Designing a nanobody against a PemK/MazF family toxin

How does a binder fit a surface where positively charged arginines and lysines lie beside aromatic rings? Charges need water or polar partners, while rings tend to favor being covered. This site on a type II toxin-antitoxin system PemK/MazF family toxin from Actinomycetes presents both. All structures and binding outcomes here are computed predictions, not laboratory measurements.

The target sequence is: MTEIRPWQVWKVWFPYREDPTQGKYRRVIIKEVQSNDCVVIYVTSKIKKNWFPDFVLLKDWGDEGFECASAARCRRLLKIPKTALRDYQGELSPYDRLELQMRYQL

The starting nanobody is: QLQLVESGGGLVQAGGSMRLSCAASGFTSDDDVGWHRQAPGKQRELVAKIFRRDTYYDDSVKGRFTISRDNTKNTVYLQMNSLKVEDTAVYYCAAFLFDSRDDELYWGQGTQVTVSS

The two are predicted to dock like this:
């Protein structure tokens, strides 16, 4: 059993808004661990669009447990229950942690 | 199936003002919503975006256009002031819902804005 810690990457079940009985797994970055919940940073693989002004490309995504090039949505923090965390995937590199901390005070 | 409904377009004289609306049932302040425009023979270009309290504007419209959100009506507005002939285009609302089934932006059907001199 992996202890949940900040800056880890976890696979999480995300229910769909349209039908909460269905959903998909997404990878998220742990920002803060609370009693029953975690605050997480949303991650997207839609990095080729200039739609998201708040994203930071994850330079070391391949070593961090992501399946493809990914970006953190640094203003999209979510609170999720710990029971939605499925599998530890990895941990952000020191470089990517520093980028998030310096650029968005995470 | 999210449906985006634009309204407010039409004909206006240069120097005038116009407000576009984009509504959908189920919008929240957590949704990324924006406006794009496409003039004849040109590529569709981003005009403005809103996410929570954060806004973005293309340089060609800064100071003239304002994007805003009314959460009580599930509606996002584009207030367009000091309109110029080069603002003539079809304006499209677009939205990204982070917890929806789709991996792509949702697009409206577009509304024509025509600025006459």
């Amino acid at each position: 059993m992996t202890e949940i810690r900040p800056w880890q990457v976890w696979k999480v079940w995300f229910p769909y808004r349209e039908d909460p009985t269905q959903g998909k797994y997404r990878r998220v970055i742990i920002k803060e661990v609370q009693s029953n919940d975690c605050v997480v940073i949303y991650v997207t693989s839609k990095i080729k669009k200039n739609w998201f002004p708040d994203f930071v490309l994850l330079k070391d995504w391949g070593d961090e447990g992501f399946e493809c090039a990914s970006a953190a949505r640094c203003r999209r923090l979510l609170k999720i229950p710990k029971t939605a965390l499925r599998d530890y995937q990895g941990e952000l590199s020191p470089y990517d942690r520093l980028e998030l901390q310096m650029r968005y005070q995470l | 199936q999210l449906q985006l409904v634009e309204s407010g377009g039409g004909l206006v004289q240069a120097g005038g003002s116009m407000r576009l609306s984009c509504a959908a049932s189920g919008f929240t302040s957590d949704d990324d919503v924006g406006w794009h425009r496409q003039a004849p023979g040109k590529q569709r270009e981003l005009v403005a975006k809103i996410f929570r309290r954060d806004t973005y504007y293309d340089d060609s419209v800064k100071g003239r256009f304002t994007i805003s959100r009314d959460n009580t009506k599930n509606t996002v507005y584009l207030q367009m002031n000091s309109l110029k002939v080069e603002d003539t285009a079809v304006y499209y609302c677009a939205a990204f819902l982070f917890d929806s089934r789709d991996d792509e932006l949702y697009w409206g059907q577009g509304t024509q804005v025509t600025v006459s001199s």

Numbering runs sequentially along each chain, without an antibody scheme. Each variant makes replacements in the baseline, the best binder so far.

Does D32W with E104Q qualify as an improvement? It doesn't; predicted binding drops sharply. In the baseline, Asp32 in the binder's CDR1 loop forms salt bridges with target Arg73 and Arg76, while CDR3 Glu104 pairs with target Lys46 and Lys49. Losing these charges may explain the drop, but the variant cannot be placed reliably, so its contacts are unknown.

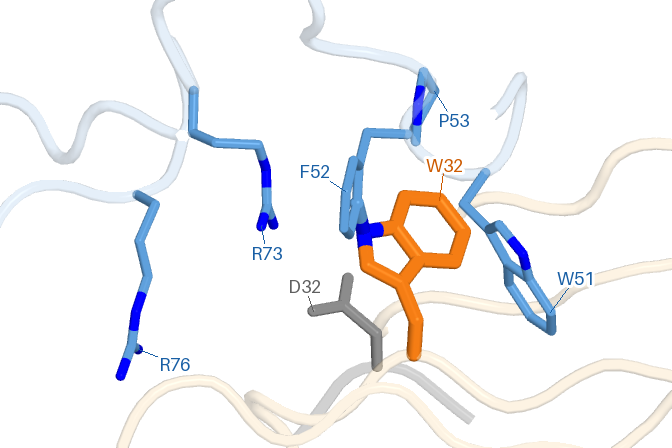
D32W, with the old side chain gray, the new one orange, and target Trp51, Phe52, Pro53, Arg73 and Arg76 blue. Dashes in these pictures mark polar contacts in a single prediction; only those that persist from model to model count as bonds in the text.

Suppose someone swaps in D32M alone. Is that an upgrade? No, a large predicted downgrade, again without a dependable binding position. Methionine could plausibly touch target Trp51 and Phe52 as aspartate does, but it cannot form salt bridges. The charge therefore seems important here.

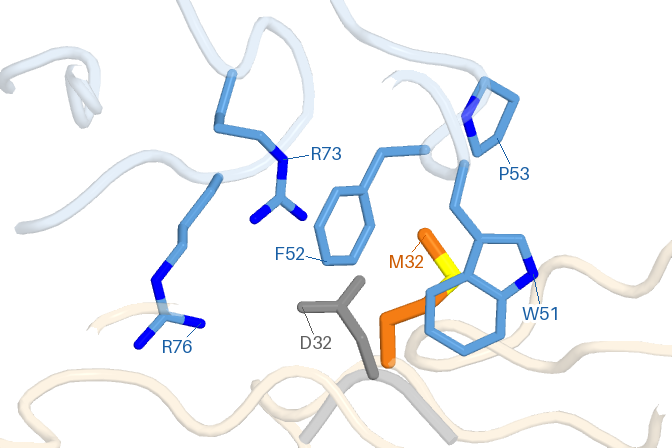
D32M beside target Trp51, Phe52, Arg73 and Arg76.

Does the K49L, F96W, D99G variant bind more tightly than the baseline? Yes, it is predicted to, and it becomes the baseline. In CDR3, Trp96 reaches target Tyr42, Phe52 and Arg76, where phenylalanine meets only Phe52. Gly99 gives up a salt bridge to target Arg17 but keeps the backbone hydrogen bond. In CDR2, Leu49 trades hydrogen bonds to the target backbone for contact with target Pro53. A broader ring and one less lysine may suit this aromatic, positive surface, though no replacement can be credited alone.

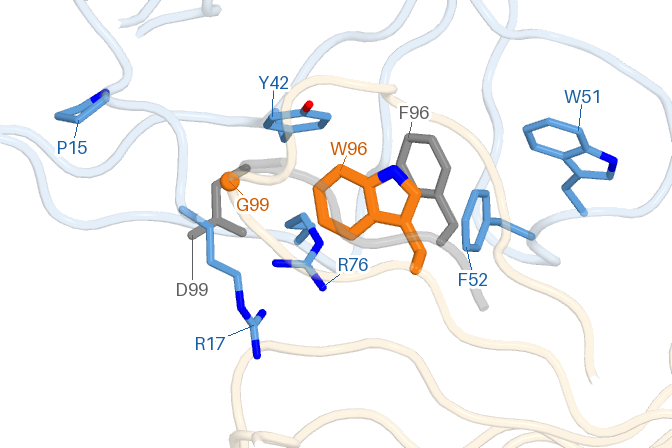
D99G and F96W with target Arg17, Tyr42, Trp51, Phe52 and Arg76.

If the budget covers only improvements, does L105D qualify? It does; predicted binding rises, and the replacement is kept. CDR3 Leu105 lies against target Trp51 and Phe52, whereas aspartate hydrogen-bonds to Trp51. The binder's framework His36 and Leu46 also meet that ring now, so the gain may combine a polar bond with closer packing.

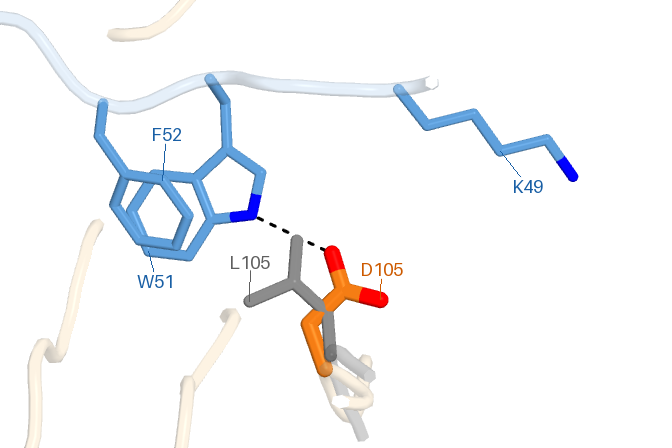
L105D near target Lys49, Trp51 and Phe52.

Would swapping in R52M, W96D and G99W be an upgrade? No, a predicted downgrade. Binder Asp96 gains salt bridges to target Lys49 and Arg73 but leaves Tyr42 and Arg76. Binder Trp99 reaches target Phe14, Arg26, Tyr42 and Leu78, while CDR2 Met52 loses arginine's hydrogen bond to the backbone of target Leu77. The new contacts apparently fail to repay the losses.

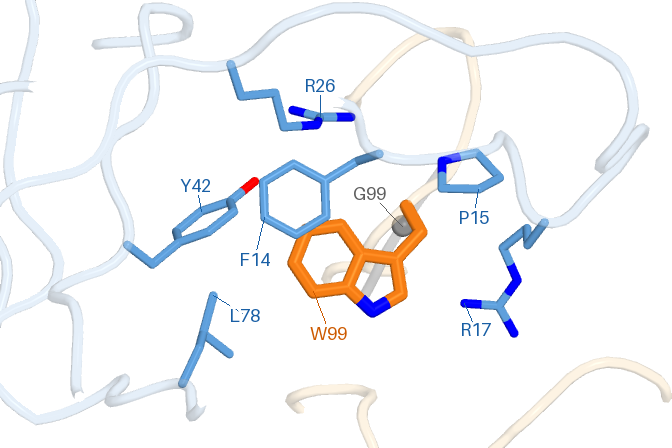
G99W among target Phe14, Arg17, Arg26, Tyr42 and Leu78.

Does the S29D variant bind more tightly? No, about as tightly in the prediction, so serine stays. Neither side chain at this CDR1 position holds a lasting target contact, which suggests that negative charge needs a partner to help.

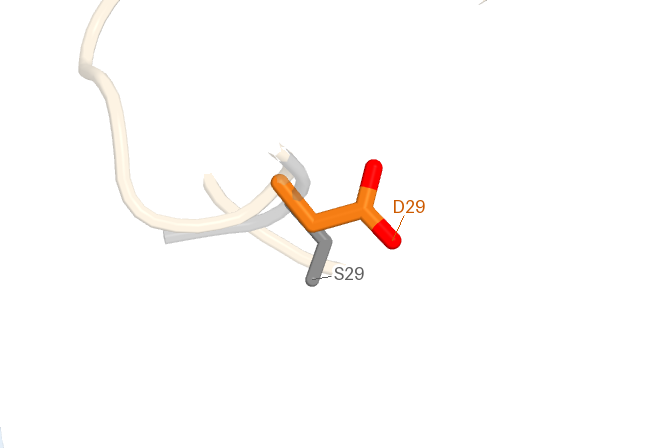
S29D, with no target residue close enough to draw.

Do R53T and A95I earn a place in the budget? They do; predicted binding goes up, and both join the baseline. CDR2 position 53 makes no consistent contact either way, and CDR3 position 95 still only grazes target Trp51, so direct contacts do not explain the gain. The effect may be indirect: binder Trp96 now meets target Trp51, and binder Ser100 and Asp102 engage target Arg26 and Lys46, respectively.

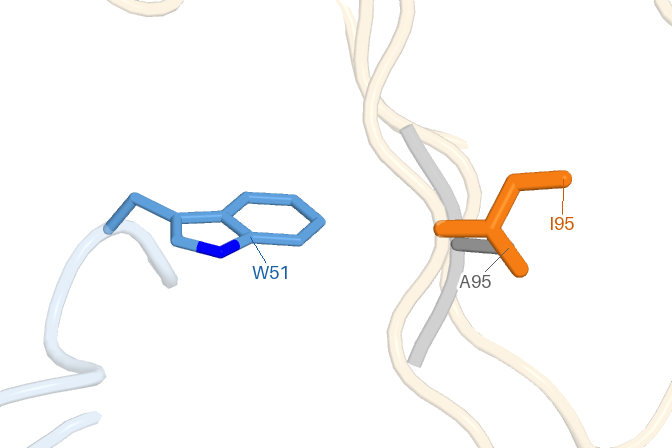
A95I beside target Trp51.

Suppose D54L and R101K go in. Is binding upgraded? No, the prediction is a wash, and neither is kept. CDR2 Leu54 exchanges a salt bridge with target Arg75 for simple contact. CDR3 Lys101 preserves arginine's contacts and adds a backbone hydrogen bond to target Arg26. The effects may cancel, or each may be small.

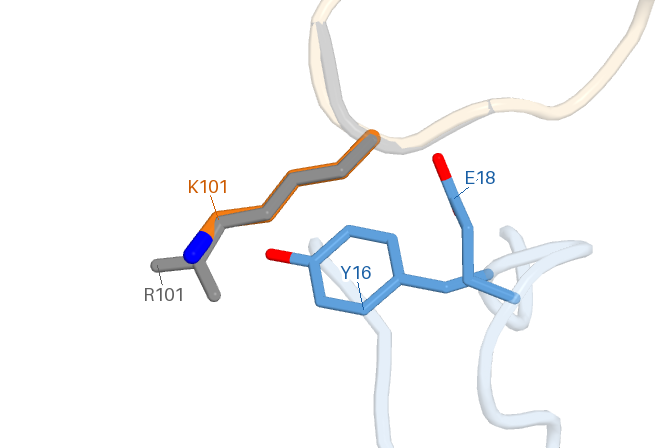
R101K beside target Tyr16 and Glu18.

Does the L49K, G99P variant hold the target more tightly? No, it is predicted to bind far less tightly. Binder Lys49 brings positive charge close to target Arg73, and binder Trp96 loses contact with target Arg76. Pro99 retains the backbone bond to target Arg17 but may constrain CDR3. Repulsion, stiffness or both could be responsible.

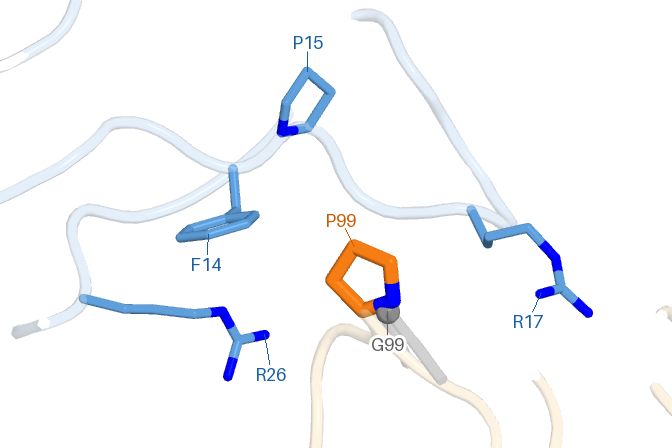
G99P with target Phe14, Pro15, Arg17 and Arg26.

Do F98N, S100N and D103G, all in CDR3, qualify as an improvement? They don't; predicted binding falls steeply. Asn98 hydrogen-bonds to target Arg76 but lacks the ring that covers target Tyr42 and Leu78. Gly103 forfeits aspartate's salt bridge to target Arg26 and hydrogen bonds to target Tyr42 and Thr44. Asn100's new bond to target Glu18 seems poor compensation.

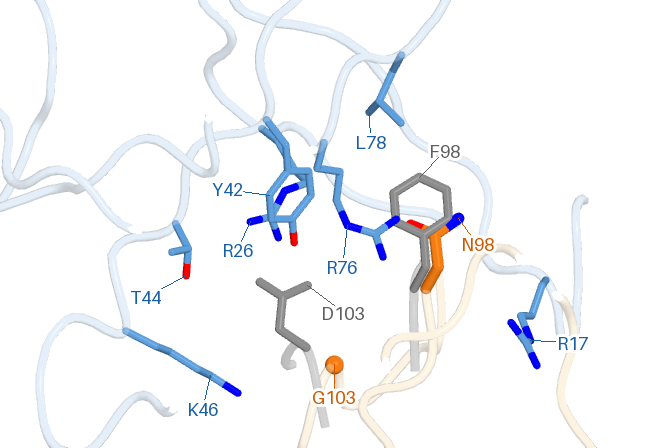
F98N and D103G with target Arg26, Tyr42, Thr44, Arg76 and Leu78.

Would G26L with D31Y be an upgrade? No, a large predicted downgrade. In the baseline, CDR1 holds target Arg17 through the Gly26 backbone and an Asp31 salt bridge. Neither new residue maintains a target contact, and although binder Asp30 pairs with Arg17 instead, that appears insufficient.

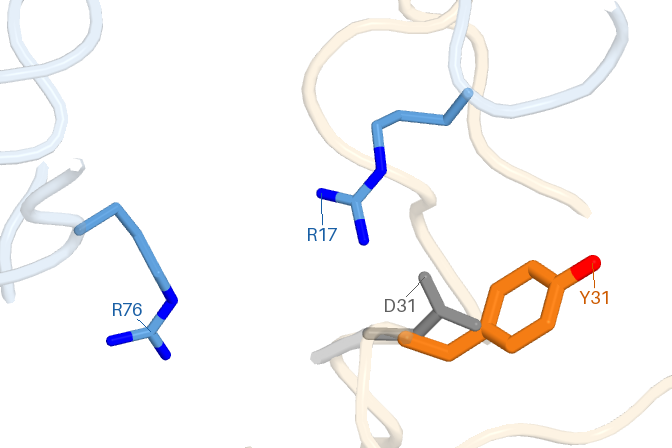
D31Y near target Arg17 and Arg76.

Does the L49Y variant bind more tightly than the baseline? No, predicted binding is about equal, so leucine stays. Tyrosine keeps contact with target Trp51, reaches Pro53 and hydrogen-bonds to Arg73. There seems to be room for a larger neutral residue, though the extra contacts bring no clear benefit.

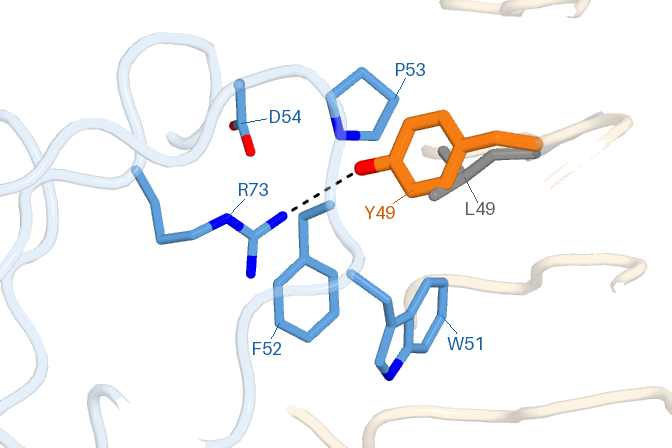
L49Y among target Trp51, Phe52, Pro53 and Arg73.

Are F51Y, F98E and R101Y worth a share of the budget? They aren't; predicted binding drops sharply. Binder Glu98 forms a salt bridge with target Arg76 but gives up Tyr42 and Leu78. Binder Tyr101 stays against target Tyr16 while losing backbone bonds to Glu18 and Lys24, and the ring at CDR2 position 51 shifts from target Arg76 to Arg75. A matching charge seems a poor substitute for the Phe98 ring, though all three replacements may contribute.

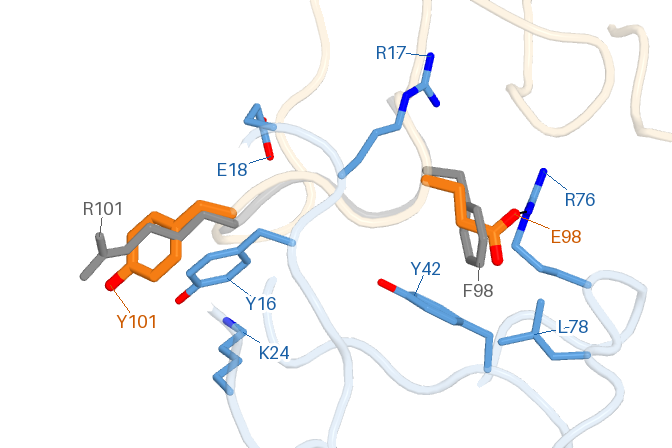
F98E and R101Y with target Tyr16, Glu18, Lys24, Tyr42, Arg76 and Leu78.

Suppose someone swaps in Y56F and G99D. Is that an upgrade? No, a predicted downgrade. Either ring at CDR2 position 56 rests against target Pro53. Binder Asp99 regains its salt bridge to target Arg17, but binder Phe98 and Ser100 lose backbone bonds to target Arg17 and Arg26, respectively. Glycine may permit a better loop shape, although the lost tyrosine hydroxyl could also matter.

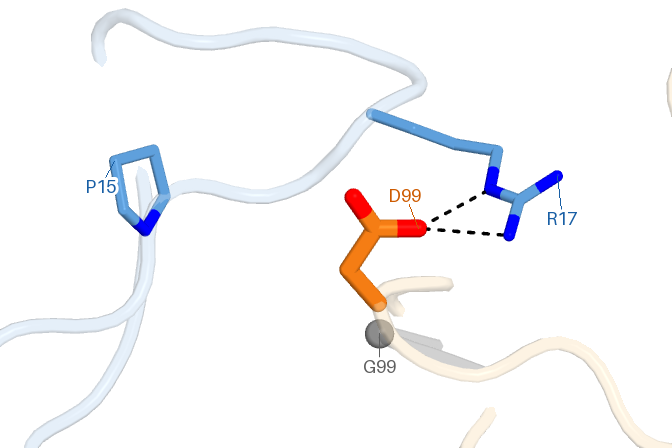
G99D beside target Pro15 and Arg17.

Does the I95F variant bind more tightly? No, less tightly in the prediction. Both side chains only brush target Trp51, so the contacts offer no explanation. The larger ring may fit poorly within the binder at the base of CDR3.

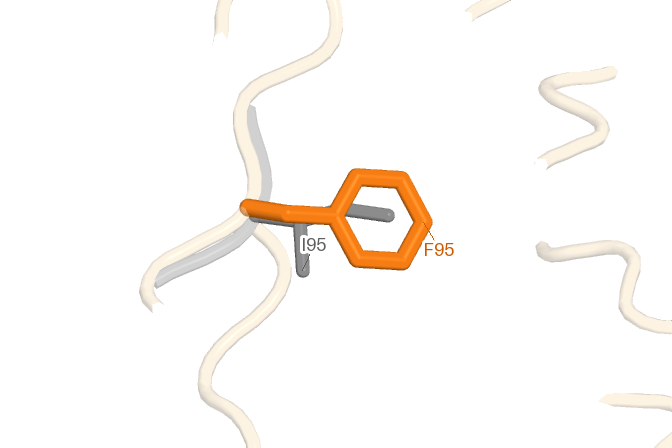
I95F, with no target residue near enough to show.

Do L49K, W96F and D105L qualify as an improvement? They don't; predicted binding falls far. All three restore starting residues. Binder Phe96 meets only target Phe52, Leu105 cannot make aspartate's hydrogen bond to target Trp51, and framework His36 and Leu46 leave that ring. Binder Lys49 regains a bond to the target backbone, but the result supports the earlier replacements as a group.

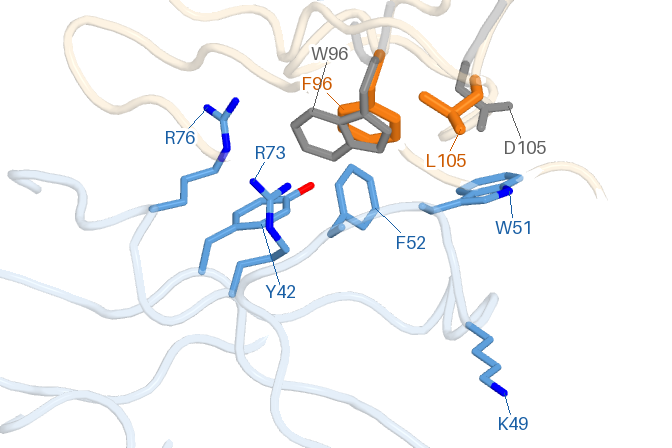
W96F and D105L with target Tyr42, Lys49, Trp51, Phe52 and Arg76.

Would G26R, D30E and F98D be an upgrade? No, a predicted downgrade. Binder Arg26 replaces a backbone bond to target Arg17 with a like charge nearby, while Glu30 keeps the backbone bond to target Arg76. Binder Asp98 pairs with that arginine but leaves target Tyr42 and Leu78. Repulsion and lost packing are both plausible causes.

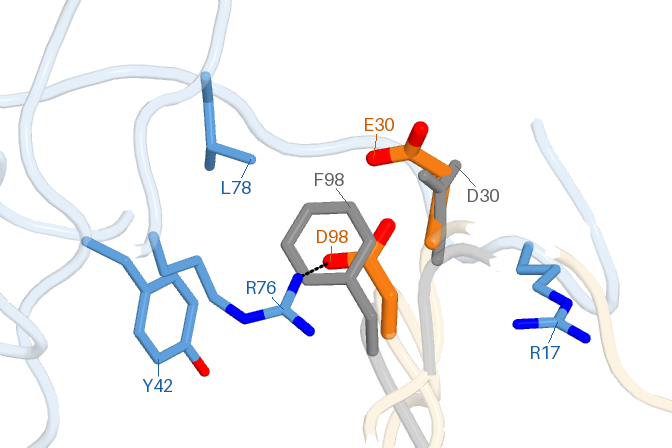
F98D and D30E with target Arg17, Tyr42, Arg76 and Leu78.

The best design overall carries K49L, R53T, A95I, F96W, D99G and L105D. It is predicted to bind far better than the starting nanobody, with a confidently modelled interface.

Its sequence is: QLQLVESGGGLVQAGGSMRLSCAASGFTSDDDVGWHRQAPGKQRELVALIFRTDTYYDDSVKGRFTISRDNTKNTVYLQMNSLKVEDTAVYYCAIWLFGSRDDEDYWGQGTQVTVSS

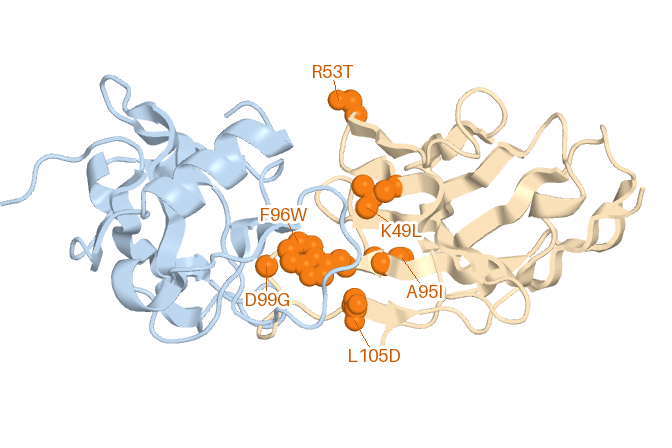
The final complex, with the target pale blue, the binder pale orange and the side chains that differ from the start as orange spheres.

What does this target want from a binder? The predictions favor aromatic rings in CDR3, with Trp96 spanning target Tyr42, Trp51, Phe52 and Arg76, and Phe98 covering target Tyr42, Arg76 and Leu78. Around them, they favor binder aspartates with definite partners: Asp31 with target Arg17, Asp32 with target Arg73 and Arg76, Asp103 with target Arg26, and Asp105 with target Trp51. They also favor a neutral leucine or tyrosine at binder position 49, glycine at 99, and Ile95 together with Thr53.

The predictions disfavor trading either CDR3 ring for a polar or acidic side chain, removing those aspartates, placing positive charge at binder position 26 or 49, and enlarging Ile95 to phenylalanine. The evidence is clearest at positions 32, 95 and 105, where single replacements change the outcome; most other preferences are inferred from replacements made together.